Side-chain choices in a minibinder against an Rv0078-like regulator domain

The starting design was a 67-residue minibinder that set two helices against a largely helical surface of its target, the transcriptional regulator Rv0078-like C-terminal domain-containing protein from Pseudomonadota.

Target sequence: MEQIDSEMDERLEAISAAASDPWQGFAQRCRAYLEMAQEAEIRRIVLQDARAVLGQRQPAEEHCIDSLSRRLQALVEAGLITPAPSQALARLINGSLVDAALWIAAAEQPEQRLQQALQALELLLRGLQPPR

Starting binder sequence: SPRERVRRLIAEVWRAIRELAHENRAPALALEAAKTVENDVYPGLEEGRVDEAERILRELLRRLRAA

Computed backbone of the complex, before any changes:
């Protein structure tokens, strides 16, 4: 459990850091999070933890939301996303990603749900970008 | 176990990729390495090819650390 959580964190951080710019890093991190939900070993962990999410993981989720809020604020300050209340936006993005990951992981054929979720995610991500 | 060893190697590779990217050192290698883990290592592990995954990861680490 802890080794895979650490691997997931390093994977997402590395993908973000290797991207061509901070916006692409953020977008690719979100995509990678969803792509992980269809991987067999990660699916088992996600499904095993689903019932514990509401009670046992509230402090860990608040830390993830705080971290996401800081990333979003940095993107706002860089002019890469439209200004928004960063804490509220972080909660909406985090909740959407967690729910989509559970939805993907629960499927008999998760790749099909993954493709639908990625398509929907692109629409949401475009909505964050400022007008030209 | 071999599977746990491979998981530790994956974490080391991701960390090395992040370090290269943050230092703006060898960005093409960092991107290539990330794609190799995503497209070759993880699918190979799902298919039970643990020894091959380990060989790929050790080669990636060697290249990333030499950069």
């Amino acid at each position: 459990m802890e080794q895979i959580d650490s691997e997931m964190d390093e994977r997402l951080e590395a993908i973000s850091a290797a991207a061509s710019d901070p916006w692409q890093g953020f977008a690719q991190r979100c995509r990678a999070y969803l792509e992980m939900a269809q991987e067999a070993e990660i699916r088992r962990i996600v499904l095993q933890d689903a019932r514990a999410v509401l009670g046992q993981r509230q402090p860990a989720e608040e830390h993830c939301i705080d971290s996401l809020s800081r990333r979003l604020q940095a993107l706002v300050e860089a002019g890469l996303i439209t200004p928004a209340p960063s804490q509220a936006l972080a909660r909406l993005i985090n909740g959407s990603l967690v729910d989509a990951a559970l939805w993907i992981a629960a499927a008999e054929q998760p790749e099909q749900r993954l493709q639908q979720a990625l398509q929907a995610l692109e629409l949401l991500l475009r909505g964050l970008q400022p007008p030209r | 176990s071999p599977r746990e060893r491979v998981r530790r190697l994956i974490a080391e590779v991701w960390r090395a990729i992040r370090e290269l990217a943050h230092e703006n050192r060898a960005p093409a290698l960092a991107l290539e390495a990330a794609k190799t883990v995503e497209n070759d290592v993880y699918p190979g592990l799902e298919e039970g090819r643990v020894d091959e995954a380990e060989r790929i990861l050790r080669e990636l680490l060697r290249r990333l650390r030499a950069a």

On the binder's first helix, Arg3 formed a salt bridge with target Glu41, and Arg7 paired with target Glu7 and Glu41. Binder Ile10 rested against target Glu7, while binder Trp14 spread across target Glu10, Arg11, Ala14 and Ile15. Farther along, binder Ile17, Arg18, Ala21 and His22 covered a patch of small side chains, target Ala14, Ala17 and Ala18.

On the binder's second helix, Tyr42 lay against target Glu7 and Arg11 and hydrogen-bonded to the former. Binder Glu38 formed a salt bridge with target Arg11, despite the like charges of target Glu35 and Glu39 nearby. Binder Glu46, also near target Glu39, hydrogen-bonded to the backbone of target Ala40.

All structures and effects on binding described here were computed, and none was measured in an experiment. Each step was compared with the current lead, initially the starting design, and every substitution was in the binder.

Step 1. H22V was predicted to weaken binding. Binder His22 had rested against target Ala17, and the variant gave no reliable structure for comparison. Valine is shorter and its branched side chain suits helices less well, so either reach or helix stability may have suffered. His22 stayed.

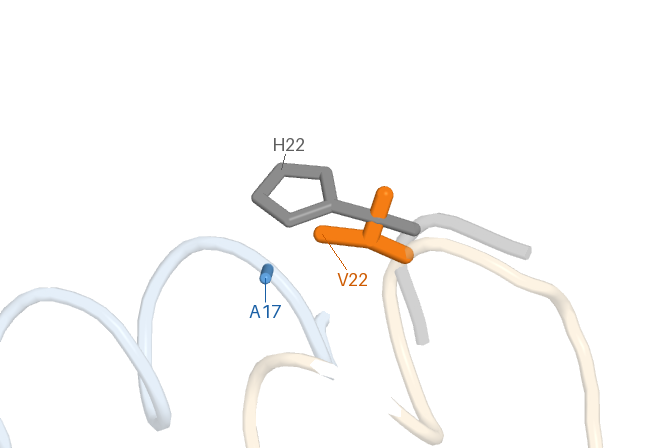
H22V is shown beside target Ala17, with the old side chain in gray, the new one in orange and the target in blue. In every panel, a dashed line is a polar contact in that particular model; the text goes by what most predictions agree on, which may be fewer bonds.

Step 2. E46D left predicted binding about the same. Aspartate keeps the charge of binder Glu46 on a shorter side chain. The modelled arrangement was too uncertain to tell whether it still reached the backbone of target Ala40, and the substitution was not carried forward.

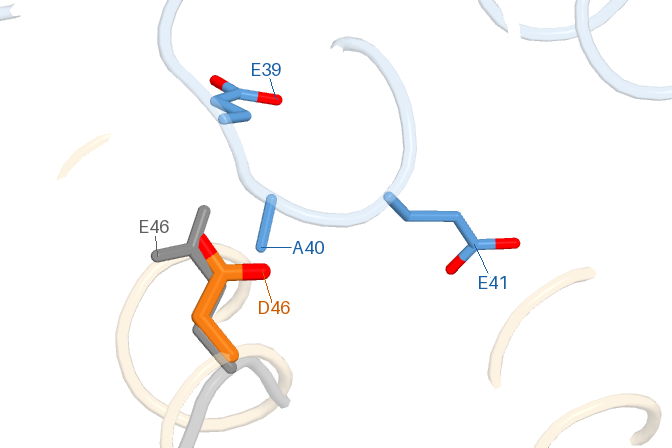
E46D is shown with target Glu39, Ala40 and Glu41.

Step 3. With W14Y+Y42L, predicted binding weakened. Binder Trp14 and Tyr42 had both leaned on target Arg11. The pair shrank the first ring and removed the second, along with the hydroxyl suited to bonding with target Glu7. The new contacts could not be established, and neither substitution could be blamed alone. Both were dropped.

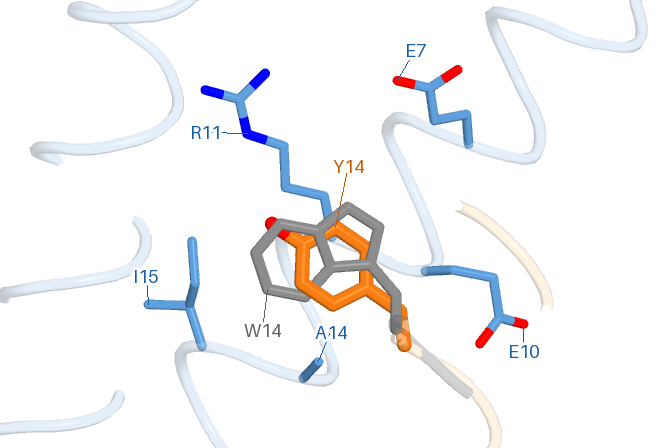
W14Y is shown near target Glu7, Glu10, Arg11, Ala14 and Ile15, with the variant overlaid on the earlier design's pose.

Step 4. W14Y+Y42F was also predicted to weaken binding. Phenylalanine preserved a ring at binder position 42, but it has no hydroxyl to offer target Glu7. Although no dependable structure emerged, the outcome suggested that having aromatic rings at both positions was not enough. The current lead was unchanged.

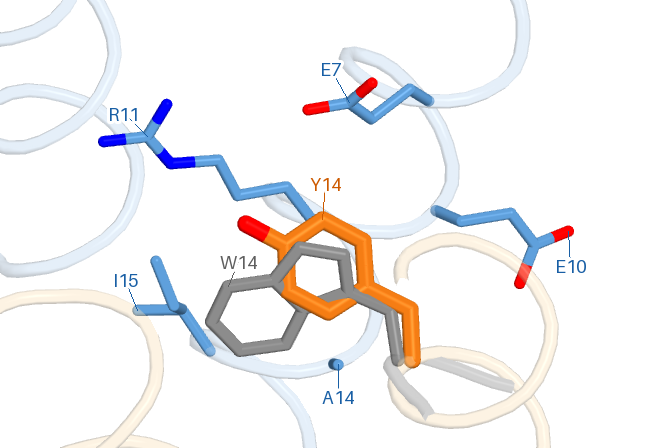
W14Y appears among target Glu7, Glu10, Arg11, Ala14 and Ile15, with this variant placed on the earlier design's pose.

Step 5. R7K+R8Q weakened binding in the prediction and was set aside. Binder Arg7 had bridged target Glu7 and Glu41, whereas binder Arg8 had only grazed target Gln3. Lysine keeps the charge but lacks arginine's broad guanidinium group, so it may span neighbouring carboxylates less well. This remained an inference, since the substitutions came together and their placement was uncertain.

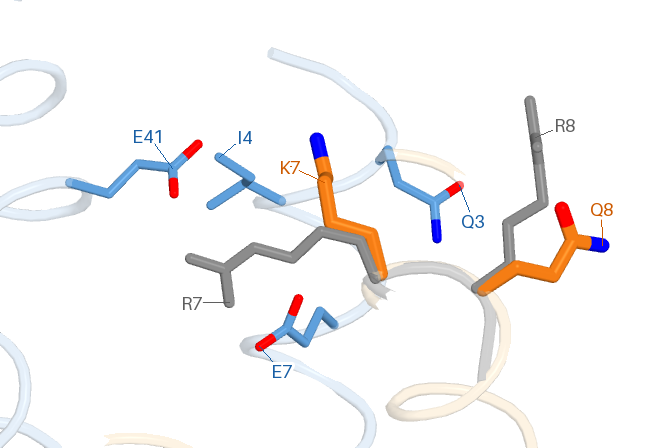
R7K+R8Q is superimposed on the earlier design's pose, beside target Gln3, Ile4, Glu7 and Glu41.

Step 6. For E38W+Y42W, the prediction was weaker binding. Replacing binder Glu38 removed an acid from the vicinity of target Glu35 and Glu39, but also the charge that paired with target Arg11. The hydroxyl of binder Tyr42 went too. Lost polar contacts or crowding by the large rings could have been responsible, but no trustworthy structure distinguished them. Neither substitution was kept.

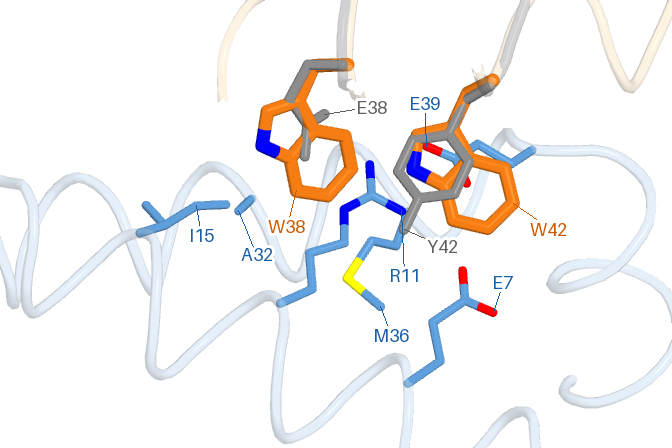
E38W+Y42W is overlaid on the earlier design's pose, with target Glu7, Arg11, Ile15, Ala32, Met36 and Glu39.

Step 7. L31P was predicted to strengthen binding greatly. Binder Leu31 had made no consistent contact with the target, and Pro31 only brushed target Ala18, so the contacts did not explain the gain. Proline restricts the backbone and can suit the beginning of a helix, so it may have helped position the binder's second helix. This variant became the current lead.

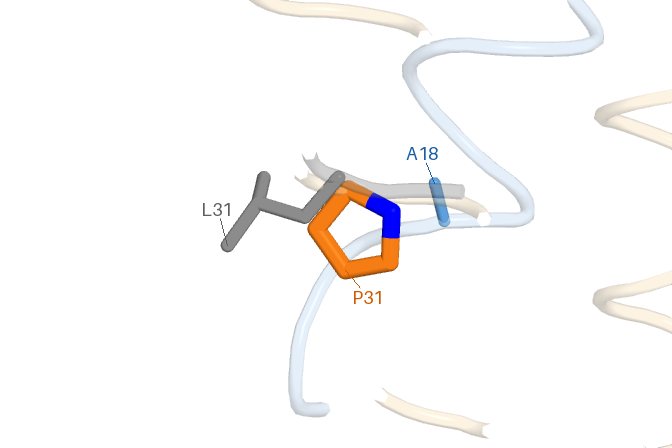
L31P is shown with target Ala18.

Step 8. A21Y+E46R sharply weakened predicted binding and was discarded. Binder Ala21 had fitted against target Ala17, where tyrosine might have been too bulky. Binder Glu46 had hydrogen-bonded to the backbone of target Ala40, and arginine's side chain cannot accept such a bond. With no reliable placement for the variant, this step could not separate the effects.

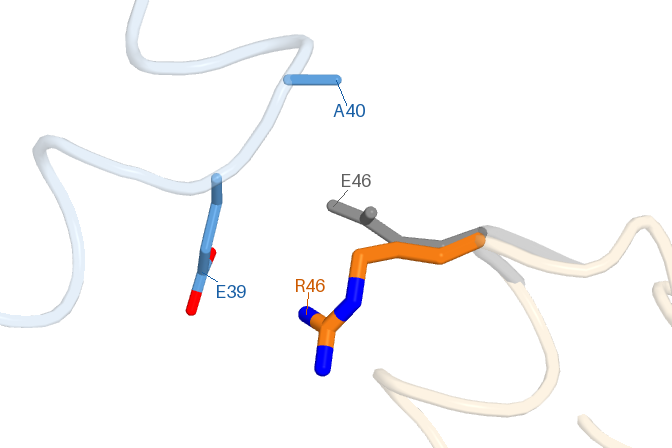
E46R is shown by target Glu39 and Ala40, with the variant superimposed on the earlier design's pose.

Step 9. Much weaker binding was predicted for I10L+E38Y. Leucine changed the shape of the binder side chain that had rested on target Glu7, and tyrosine removed the charge that had paired with target Arg11. As in step 6, losing that salt bridge was a plausible cause, but it was not isolated and the new contacts were unresolved. The current lead stood.

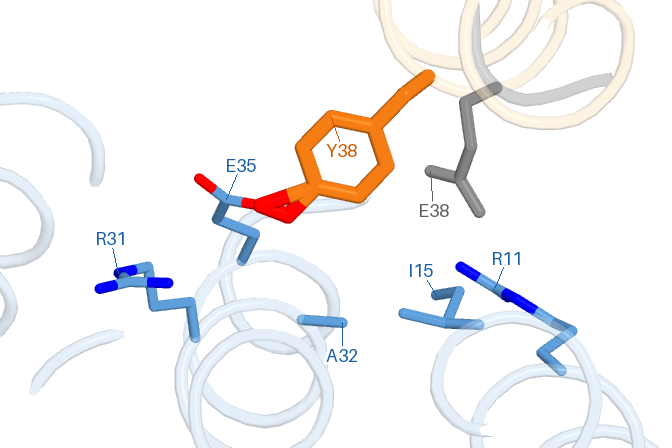
E38Y is shown with target Arg11, Ile15, Arg31, Ala32 and Glu35.

Step 10. E46R alone was predicted to weaken binding greatly, so it did not need A21Y to produce a large loss. A positive charge might have seemed attractive near target Glu39, but binder Glu46 had been bonded to the backbone of target Ala40. Arginine's position was uncertain, though the tolerance of aspartate in step 2 suggested a need for a hydrogen-bond acceptor or negative charge. Glu46 was retained.

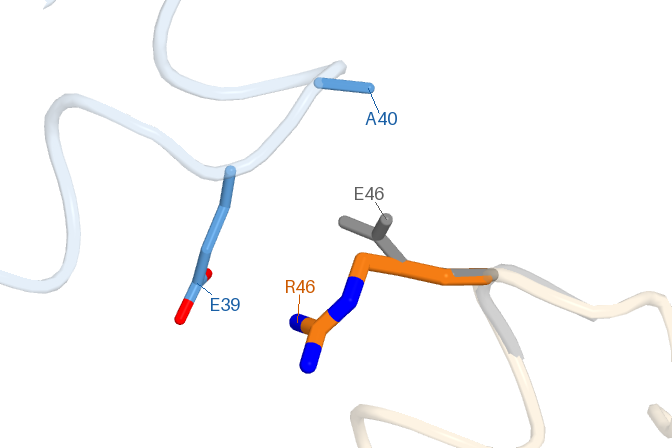
E46R is overlaid on the earlier design's pose, next to target Glu39 and Ala40.

Step 11. Y42Q made predicted binding far weaker and was rejected. Binder Tyr42 had lain against target Glu7 and Arg11 and hydrogen-bonded to that glutamate, whereas Gln42 only skimmed target Arg11 and Glu39. Binder Ile10 also lost its contact with target Glu7, and binder Glu38 lost its salt bridge to target Arg11 while moving clear of target Glu39. The tyrosine therefore appeared to hold neighbouring contacts in place as well.

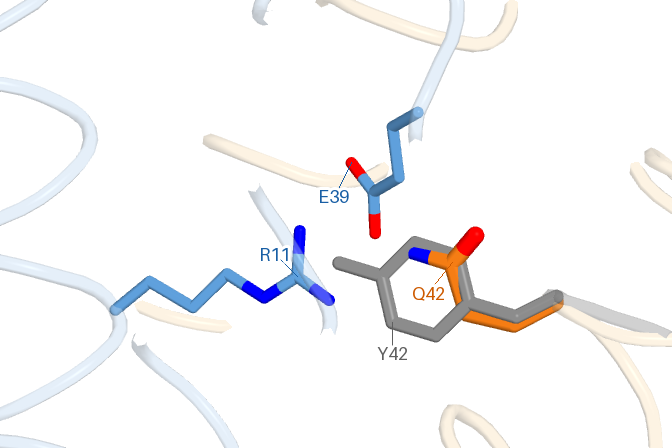
Y42Q is shown with target Arg11 and Glu39, with the old binder superimposed on the new pose.

Step 12. W14R was predicted to weaken binding severely. Binder Trp14 had covered target Ala14 and Ile15 along with target Glu10 and Arg11. Arginine could not be placed with confidence, but a flexible, charged chain was probably a poor replacement for a broad, mostly nonpolar ring. The substitution went no further.

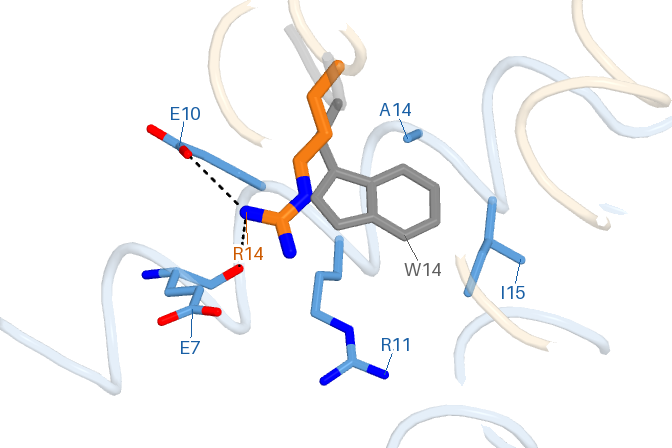
W14R is shown among target Glu7, Glu10, Arg11, Ala14 and Ile15.

Step 13. A11R strengthened predicted binding. Binder Ala11 had lacked any lasting contact, while the longer arginine reached target Ser6 and Glu7. The added packing probably helped, and a positive charge may have suited this acidic stretch, although the new residue showed no salt bridge. The current lead now carried L31P+A11R.

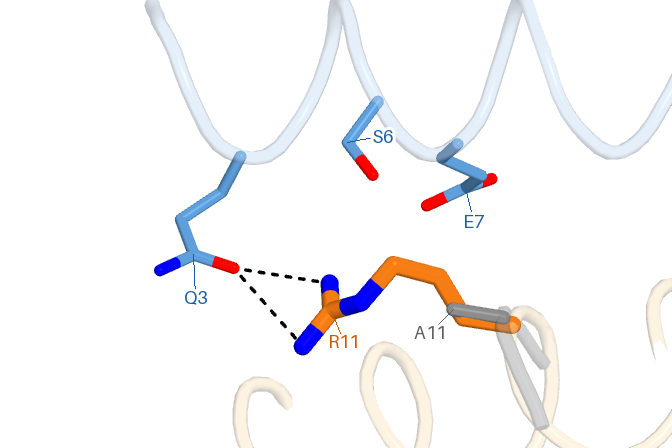
A11R is shown with target Gln3, Ser6 and Glu7.

Step 14. With W14Q, binding was predicted to weaken greatly. Glutamine is smaller and more polar than the tryptophan that had stretched from target Glu10 to Ile15, and its own contacts were undetermined. Because this neutral replacement also fared badly, lost ring surface seemed a better explanation for step 12 than charge alone. Binder Trp14 stayed.

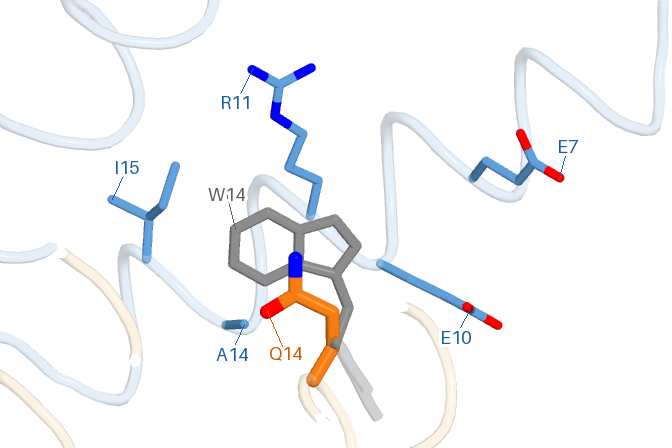
W14Q is shown beside target Glu7, Glu10, Arg11, Ala14 and Ile15.

Step 15. R7G+R11K produced a large predicted weakening and was not kept. Glycine removed the binder side chain that had paired with target Glu7 and Glu41, and it also tends to destabilize helices. Lysine replaced the binder arginine lying against target Ser6 and Glu7. The glycine was chemically the more drastic change, but the variant had no dependable structure and neither substitution was tested alone.

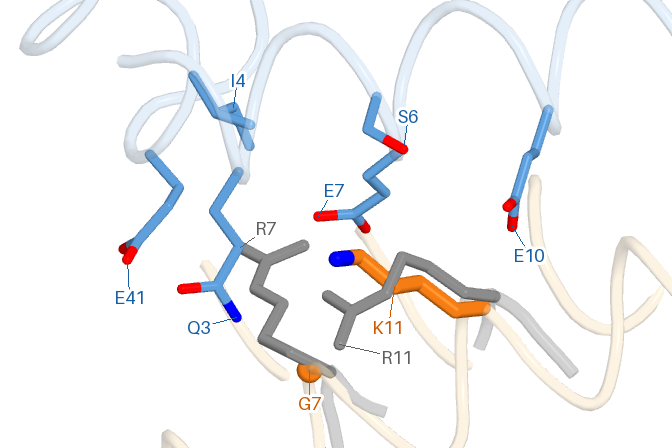
R7G+R11K is shown with target Gln3, Ile4, Ser6, Glu7, Glu10 and Glu41.

Step 16. N24G+A34V was predicted to strengthen binding, and the variant became the current lead. Binder Val34 reached target Ile15, which alanine had not steadily touched, while binder position 24, in a loop, made no regular contact before or after. Elsewhere, binder Ala30 settled against target Ala18, binder Arg11 gained a salt bridge to target Glu10, and binder Arg15 came to rest on that glutamate. In exchange, binder Arg11 left target Ser6, binder Trp14 left target Ile15, and binder Arg18 lost a salt bridge to target Glu10. Valine's nonpolar packing and glycine's backbone freedom could each have contributed, so the credit belonged to the pair.

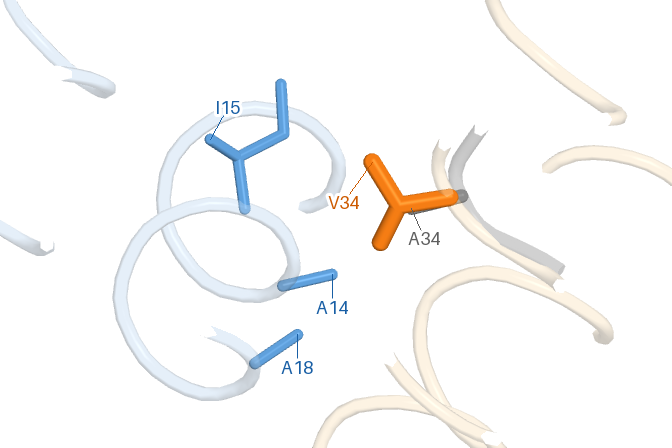
A34V is shown with target Ala14, Ile15 and Ala18.

Step 17. W14Y greatly weakened predicted binding and was dropped. Binder Tyr14 still lay against target Arg11 and Ala14 but no longer covered target Glu10. Binder Ile10 lost its packing against target Glu7, binder Tyr42 its hydrogen bond to the same residue, and binder Arg15 its packing against target Glu10. New contacts from binder Arg18 to target Glu13 and Ala14, and from binder Glu38 to target Ile15, did not compensate. The smaller ring apparently unsettled the wider interface, and it may also have contributed to the losses in steps 3 and 4.

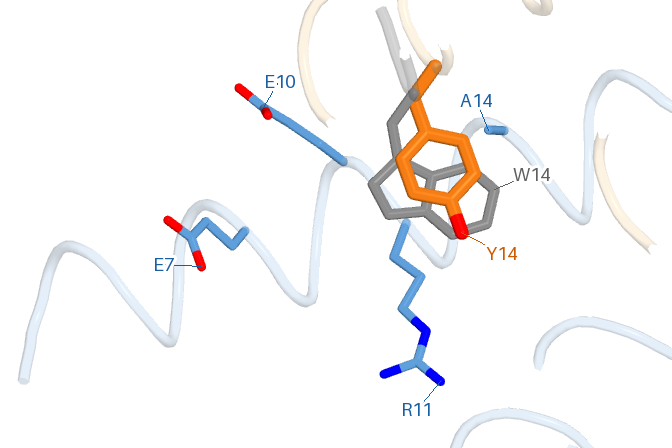
W14Y is shown with target Glu7, Glu10, Arg11 and Ala14.

The best design overall came from step 16. It carried A11R+N24G+L31P+A34V, had a confidently modelled interface, and was predicted to bind far more strongly than the starting design.

Final binder sequence: SPRERVRRLIREVWRAIRELAHEGRAPALAPEAVKTVENDVYPGLEEGRVDEAERILRELLRRLRAA

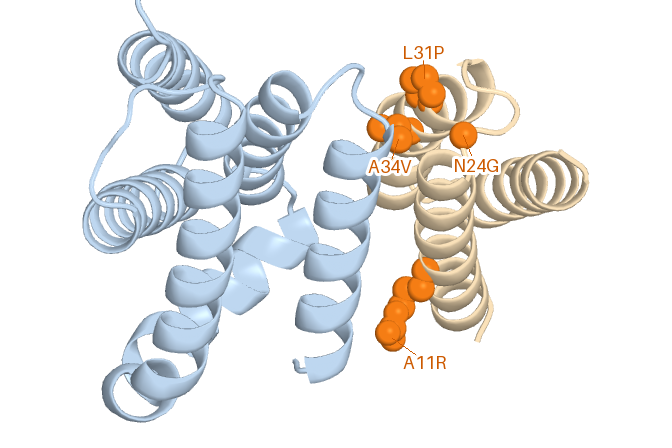
The whole final complex is shown with the target in pale blue, the binder in pale orange and the side chains that differ from the start as orange spheres.

Against this target, the predictions favored an aromatic centre on the binder: tryptophan at position 14 over target Glu10, Arg11 and Ala14, and tyrosine at 42 against target Arg11, hydrogen-bonded to target Glu7. Beside that centre, they favored binder arginines at 7 and 11, which together with binder Arg15 met the acidic target residues Glu7, Glu10 and Glu41. Glutamate or aspartate suited binder position 46, near the backbone of target Ala40. Glutamate at binder position 38 paired with target Arg11, although it was only ever replaced alongside another residue.

The favored design also covered target Ala14, Ile15, Ala17 and Ala18 with nonpolar binder residues, namely Ile17, Val34, Ala21 and Ala30. Binder Pro31 gave a large predicted gain with little direct contact, while Gly24 and Val34 were supported only as a pair. The predictions argued against smaller or more polar replacements for binder Trp14, glutamine at 42 and arginine at 46, and, less directly, against giving up the salt bridges of binder Arg7 and Glu38.